Engineer: Which surface of the target does this nanobody cover? The target is a DUF4248 domain-containing protein from Marinilabilia, possibly just one domain of it.

Target sequence: MEVKIKGCVPKSLFARMYMREGVYARPVEAFTRMLKESREVMDKLRAAGYAPTHKTLTPKQAQIVIDHFGLPDIDSPETKKYFSCSTTVTPSKS

Starting nanobody: DVQLQASGGGSVQAGGSLRLSCVASQNIFKNYISGWYRQVPGSQRERVALIFRDATYYAGSVEGRFTISRDNAKNSIYLQMNNLKPEDSAVYYCRANAKYIYWGQGTQVTVSS

Co-folded model of the target and the binder:
């Protein structure tokens, strides 16, 4: 399944897709800390205009995160607003 | 490309246990969101358990009974299912969120009363 980013994504939504509620009390803080712990990712994000105080990620910034940490949890109802899914890459099934 | 192989399903009596395994052809579970989903005919797939880095998530209906784990050396994730109930009967799929979403082929779990 190929996932495309439609536009700017709220950082809080994107963080919750990696940092599940119930496991992390403060998903955005946990996500921001994960980014800061990865120098390579942070260097690429800063070059793309990211700052830790930003509340949204541009498509380029979101793609940098996906390239490093993989696709987030896209099963949330909110994902359809900011992500589109292609059926061109599917897992084996029946 | 990445292939996931799920195994360990079967038939058990209520209260029994099963352990599912999912082996990846590459080391993708170390850094990527992974987990187990299940589906009964006529329903949407439901999330059962996820693992990402050192954190785990469980659906409320399975919390305390199921345990997800990862073995990076074997490129595998596992789902230990204890105190199984008939409502746990489903096809179980493993999934990994790398640059693409990869699914295993599924393994049937059947829990008899």
């Amino acid at each position: 399944m190929e996932v495309k980013i439609k536009g700017c994504v709220p950082k809080s939504l994107f963080a919750r897709m990696y940092m599940r509620e119930g496991v992390y009390a403060r998903p955005v803080e946990a996500f921001t800390r994960m980014l800061k712990e990865s120098r390579e990712v942070m260097d690429k994000l800063r070059a793309a205009g990211y700052a830790p105080t930003h509340k949204t990620l541009t498509p380029k910034q979101a793609q940098i995160v996906i390239d490093h940490f993989g696709l987030p949890d896209i099963d949330s109802p909110e994902t359809k607003k900011y992500f589109s899914c292609s059926t061109t890459v599917t897992p084996s099934k029946s | 490309d990445v292939q996931l192989q799920a195994s360990g399903g079967g038939s058990v009596q209520a209260g029994g246990s099963l352990r599912l395994s999912c082996v990846a052809s590459q080391n993708i579970f170390k850094n990527y969101i992974s987990g187990w989903y299940r589906q009964v005919p006529g329903s949407q797939r439901e999330r059962v358990a996820l693992i990402f880095r050192d954190a785990t998530y469980y659906a409320g209906s399975v919390e305390g009974r199921f345990t997800i784990s990862r073995d990076n050396a074997k490129n595998s994730i596992y789902l230990q299912m204890n105190n199984l109930k008939p409502e746990d009967s489903a096809v179980y799929y493993c999934r990994a969120n790398a640059k693409y979403i990869y699914w295993g082929q599924g393994t049937q779990v059947t829990v008899s009363s």

Analyst: It covers a patch of helices and loops, including Y18, R20, M34 and the stretch from F69 to D75, along with the target's N-terminal strand. Numbering is sequential along each chain, with no antibody scheme. All structures and outcomes here are computed, and none is measured.

Engineer: What comes of I33->V + F52->Y in the binder?

Analyst: The pair is predicted to be severely damaging. I33 in CDR1 lies against the target's Y18 and P72, and F52 in CDR2 against Y18 and M34. The variant cannot be placed reliably, so its contacts are unknown and neither substitution can be singled out.

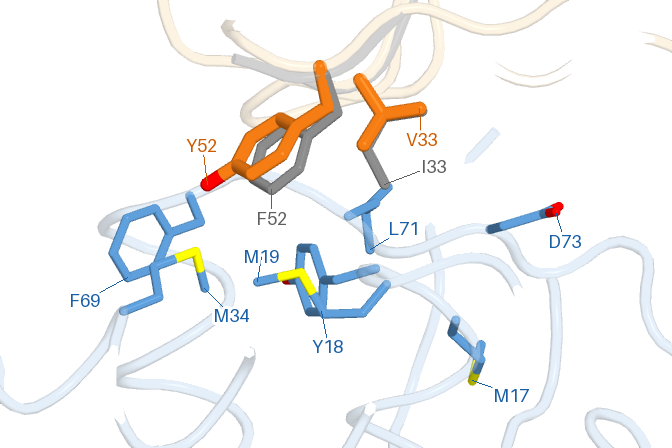
I33->V + F52->Y overlaid on the earlier pose near target Y18 and M34, with old side chains gray, new ones orange and target residues blue. Each close-up shows one of several predicted models, with close polar atoms joined by dashes; only those that persist from model to model count as bonds in the text.

Engineer: And I33->R alone?

Analyst: It ranks better and becomes the working design. Arginine keeps the contact with target P72, hydrogen-bonds to the backbone of Y18 and extends to D73. The extra reach may be what helps.

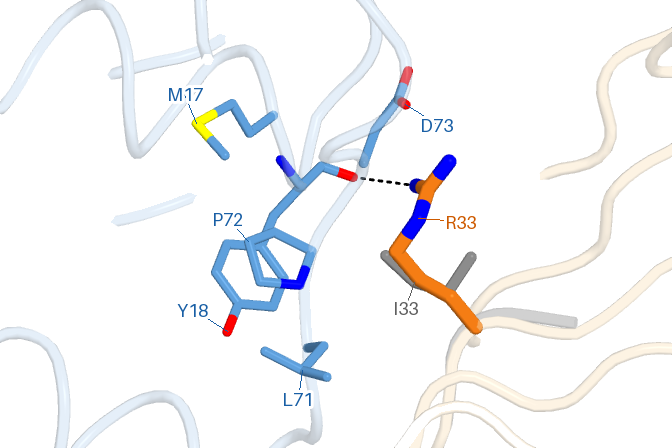
I33->R beside target Y18, P72 and D73.

Engineer: How does Y57->D + Y100->I fare on top of that?

Analyst: The calculation favors it, so both are carried forward. In CDR2, Y57 only rests against target R20, whereas aspartate adds a salt bridge. In CDR3, Y100 has by now shifted to target P91, and isoleucine meets E2 instead. Binder K99 gains contact with D67, while R47 loses its salt bridge to D75. Charge pairing is a plausible benefit, but the credit cannot be divided.

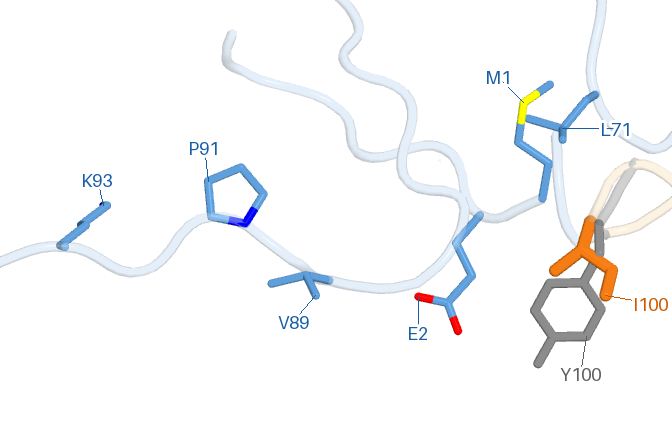
Y100->I near target E2 and P91.

Engineer: What about R53->I + A55->V in CDR2?

Analyst: That ranks worse than the working design. Isoleucine still touches target M34 but cannot form arginine's salt bridge with E37, the likeliest cost. Valine meets Y24 just as alanine does, and binder R33 slips off D73.

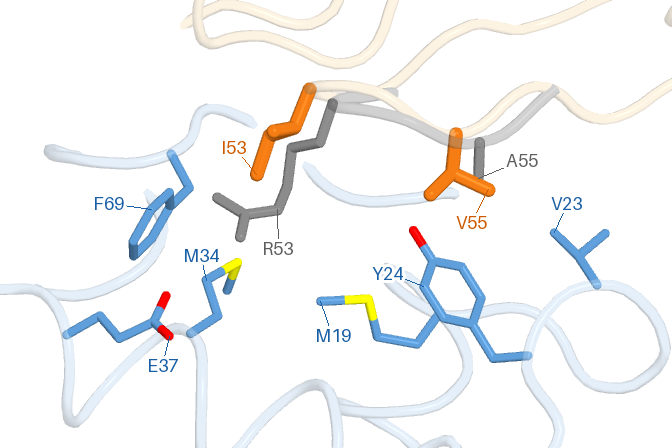
R53->I + A55->V near target Y24, M34 and E37.

Engineer: Suppose the step is Y32->W, in CDR1?

Analyst: The nanobody is less likely to bind, by the model. Both rings lie against target F69 and G70, and tryptophan even adds a hydrogen bond to the H68 backbone. The contacts don't explain the drop.

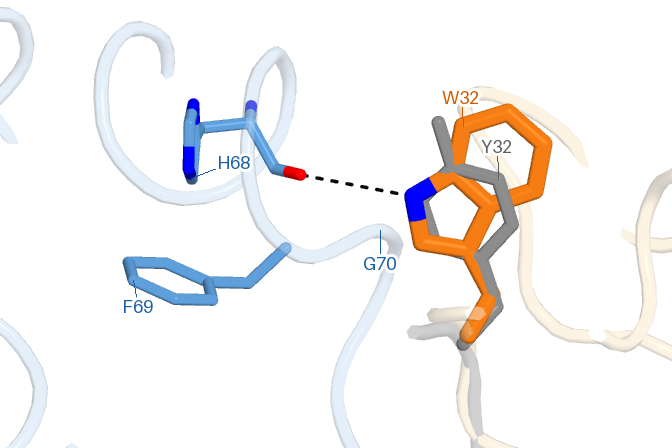
Y32->W beside target H68, F69 and G70.

Engineer: And Y32->T + I101->E?

Analyst: The calculation strongly disfavors it. Threonine scarcely reaches target F69 and G70. In CDR3, I101 nestles among M1, L71 and I74 and makes a backbone hydrogen bond with M1, but glutamate only grazes L71. Binder Y37 and R95 also let go of D75, though R95 picks up D73. Both the smaller side chain and the charge at a hydrophobic site could contribute.

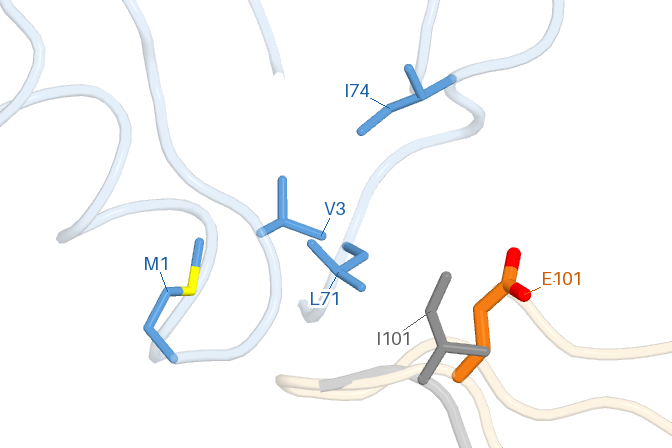
I101->E near target M1, L71 and I74.

Engineer: Where does F52->L + D57->Y land?

Analyst: It ranks far worse, with no dependable pose. The step removes the ring that meets target Y18 and M34, and the charge that pairs with R20. Tyrosine at 57 is compatible with a pose in the starting design, which casts suspicion on leucine without proving the case.

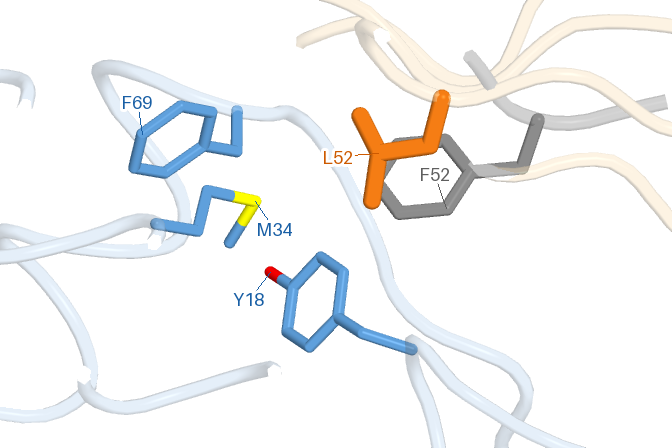
F52->L near target Y18, M34 and F69.

Engineer: What does Y32->K + A98->W do?

Analyst: It is predicted to be very damaging. Lysine keeps tyrosine's contacts with target F69 and G70 and bonds to the H68 backbone, while tryptophan retains alanine's backbone bond with L71. Nearby, however, binder N97 and I101 lose their backbone pairing with L71 and M1. The bulky ring may displace CDR3, though lysine could share the blame.

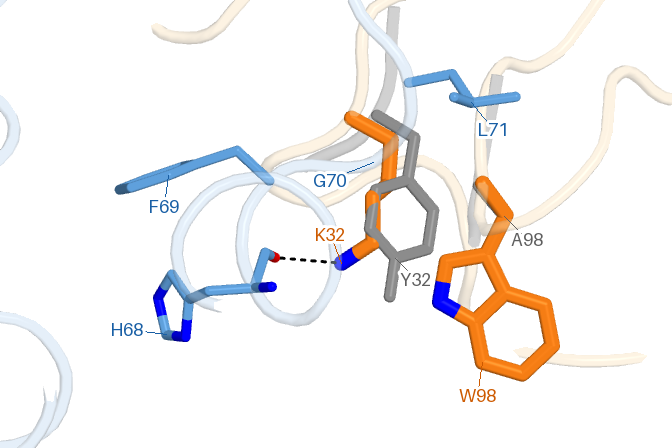
Y32->K + A98->W beside target H68, F69, G70 and L71.

Engineer: How about A98->P?

Analyst: Binding becomes much less likely, by the model. Position 98 keeps its backbone bond with target L71, but the neighboring N97 side chain loses its hydrogen bonds to the L71 and P72 backbone. Proline's rigid ring probably distorts the loop.

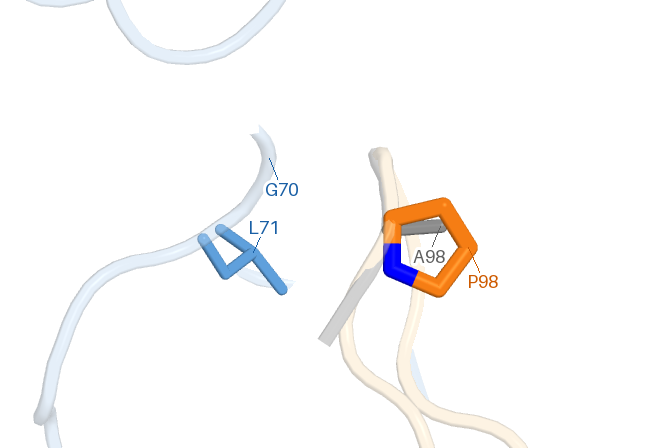
A98->P beside target G70 and L71.

Engineer: And F52->M + I101->M?

Analyst: This step ranks far worse. M101 preserves isoleucine's contacts with target M1, L71 and I74, whereas M52 keeps Y18 but loses M34. Binder R33 also moves from P72 and D73 toward Y18, while R95 and N97 engage D73. Losing the ring at 52 is the more visible problem, though it is not isolated.

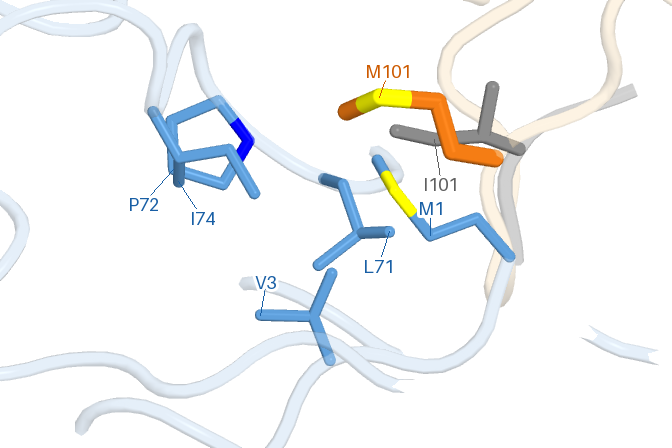
I101->M among target M1, L71 and I74.

Engineer: What happens with A98->V?

Analyst: It is predicted to be tolerated, with no real gain, so alanine stays. The backbone bond with target L71 persists, and only binder R33's contact with D73 goes. This position seems to contribute through its main chain, with room for a modest side chain.

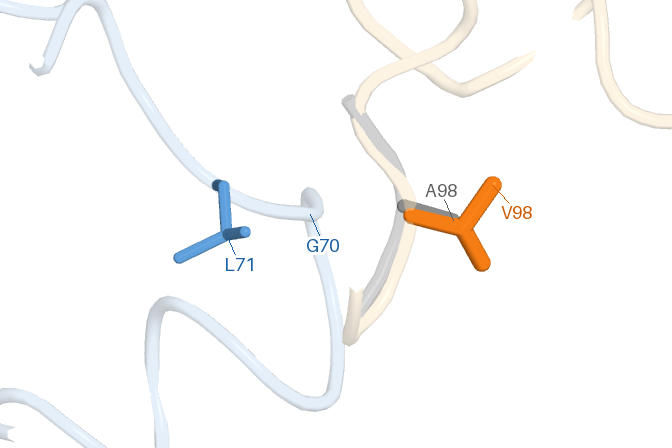
A98->V next to target G70 and L71.

Engineer: What is the verdict on N97->K + I101->N?

Analyst: It is heavily disfavored by the calculation. Lysine gains a salt bridge with target D73 but gives up asparagine's hydrogen bonds to the L71 and P72 backbone. N101 leaves M1 and I74 and hardly meets L71. Binder Y37 and R95 lose D75, and new backbone contacts from R33 evidently do not compensate.

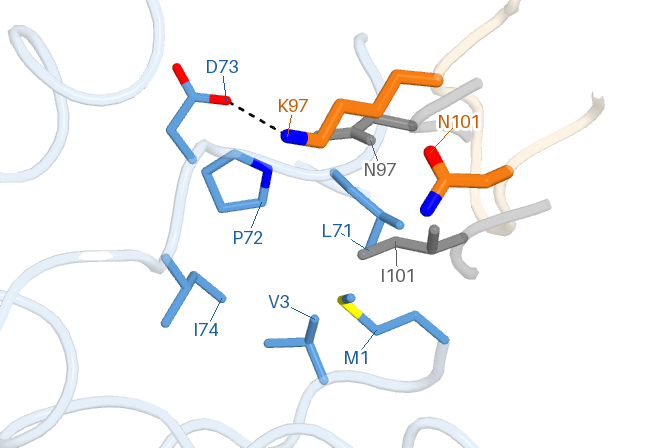
N97->K + I101->N near target M1, L71, P72, D73 and I74.

Engineer: And N31->Y, in CDR1?

Analyst: The ranking is essentially unchanged, and asparagine stays. Either side chain only brushes target F69, so the position appears peripheral.

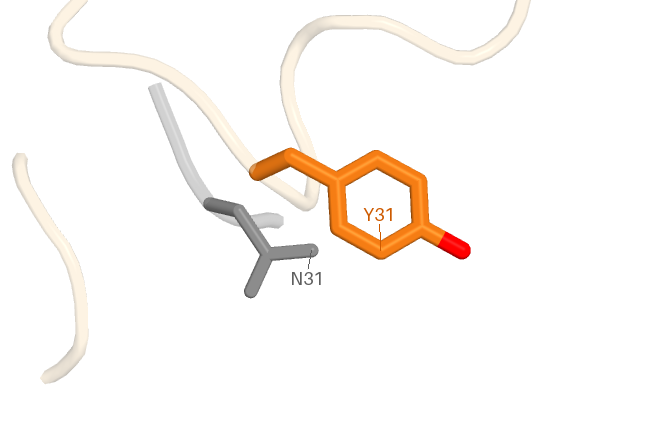
N31->Y, with no target residue close enough to be drawn.

Engineer: How does R53->F + I100->T compare?

Analyst: It is less likely to bind, by the model. Phenylalanine trades target M34 and the E37 salt bridge for contact with F69. Threonine exchanges E2 for a hydrogen bond to the M1 backbone, and binder R33 loses D73. Both replacements of R53 forfeit E37, suggesting that the charge matters, although each comes with another substitution.

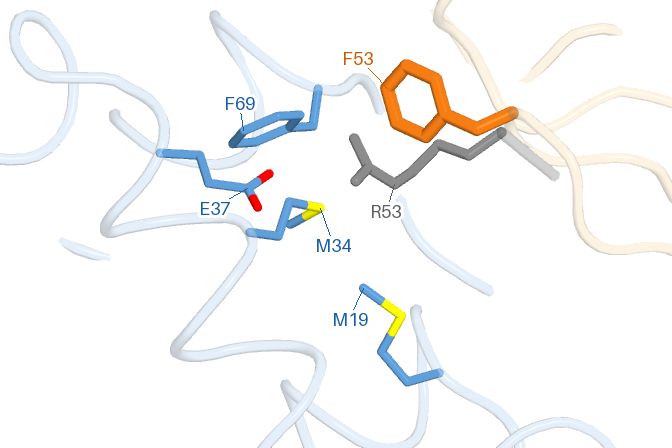
R53->F near target M34, E37 and F69.

Engineer: What about I101->N by itself?

Analyst: Even alone, it ranks far worse. The contacts with target M1 and I74 vanish, the M1 backbone bond included, and L71 is only skimmed. Binder Y37 and R95 again release D75. A polar side chain apparently cannot hold this hydrophobic site. Since this substitution suffices for a large loss, the earlier pair says little about N97->K.

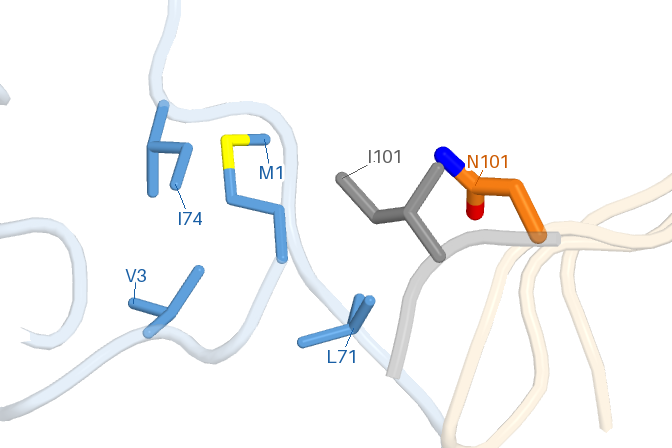
I101->N near target M1, V3, L71 and I74.

Engineer: And R33->M + T56->I?

Analyst: The pair is predicted to be advantageous and joins the working design. R33 touches target P72 and D73, but at this stage it also sits near the like charge of R20. Methionine keeps those contacts, adds Y18 and removes the likely repulsion. In CDR2, either residue at 56 makes only glancing contact with V23. That points to position 33, though the pair is not separated.

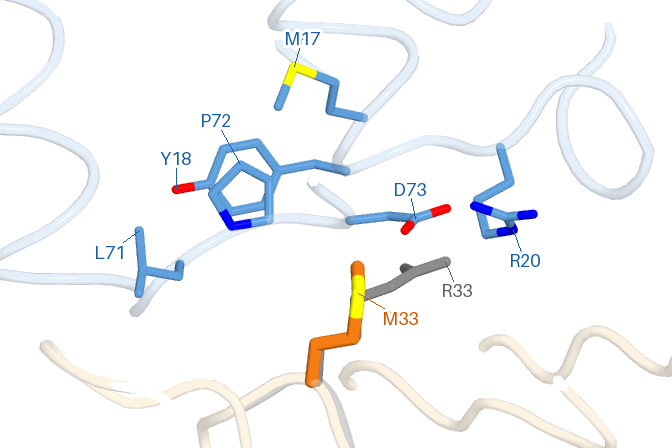
R33->M among target Y18, R20, P72 and D73.

Engineer: What follows from I100->V + I101->F?

Analyst: The calculation disfavors it. Valine loses isoleucine's close contact with target E2. Phenylalanine keeps L71 and reaches V3 and I74, but loses M1 and its backbone bond, while binder N97 loses its bond to P72. Being hydrophobic may not be enough at 101 if the shape disturbs the backbone pairing.

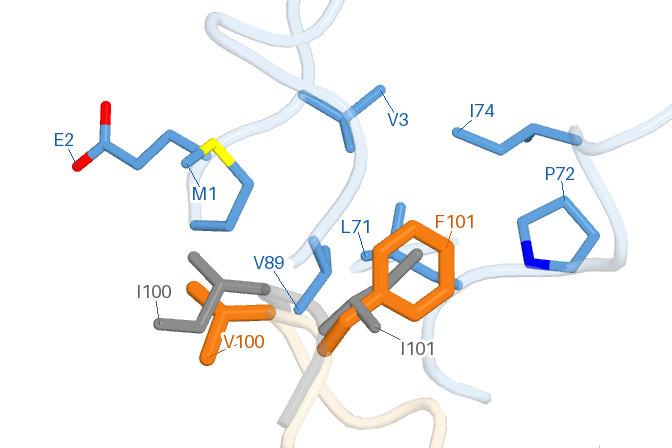
I100->V + I101->F near target M1, E2, V3, L71 and I74.

Engineer: Which design comes out best overall?

Analyst: The one carrying I33->M + T56->I + Y57->D + Y100->I relative to the start. It ranks far better than the starting nanobody, and its interface is predicted with confidence.

Final nanobody: DVQLQASGGGSVQAGGSLRLSCVASQNIFKNYMSGWYRQVPGSQRERVALIFRDAIDYAGSVEGRFTISRDNAKNSIYLQMNNLKPEDSAVYYCRANAKIIYWGQGTQVTVSS

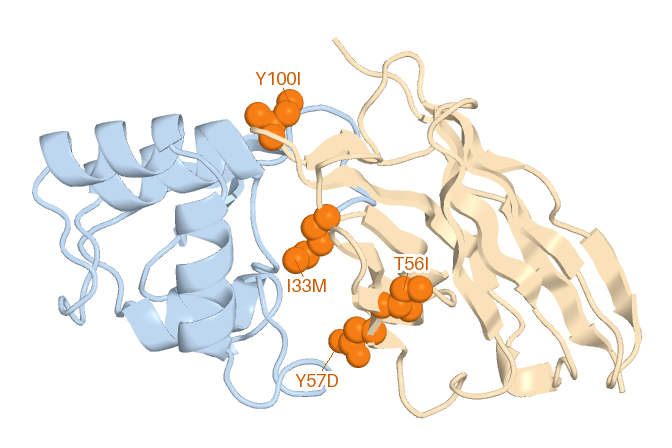
The whole final complex, with the target pale blue, the binder pale orange and side chains that differ from the start as orange spheres.

Engineer: So what does this target want from a binder?

Analyst: The predictions favor a CDR3 that pairs with the target's backbone, N97 and A98 with L71 and I101 with M1. That goes with a modest side chain at 98 and isoleucine at 100 and 101. On the neighboring surface, they favor binder Y32 against F69 and G70, a long, uncharged side chain at 33 across Y18, P72 and D73, and F52 between Y18 and M34. Complementary charges complete the modelled interface: binder R53 with E37, D57 with R20, and R95 with D75, which Y37 also hydrogen-bonds.

They argue most directly against a polar residue at 101, proline at 98 and tryptophan at 32. More tentatively, since the evidence comes from paired substitutions, they discourage replacing F52, removing the charge at 53 or putting a bulky ring at 98.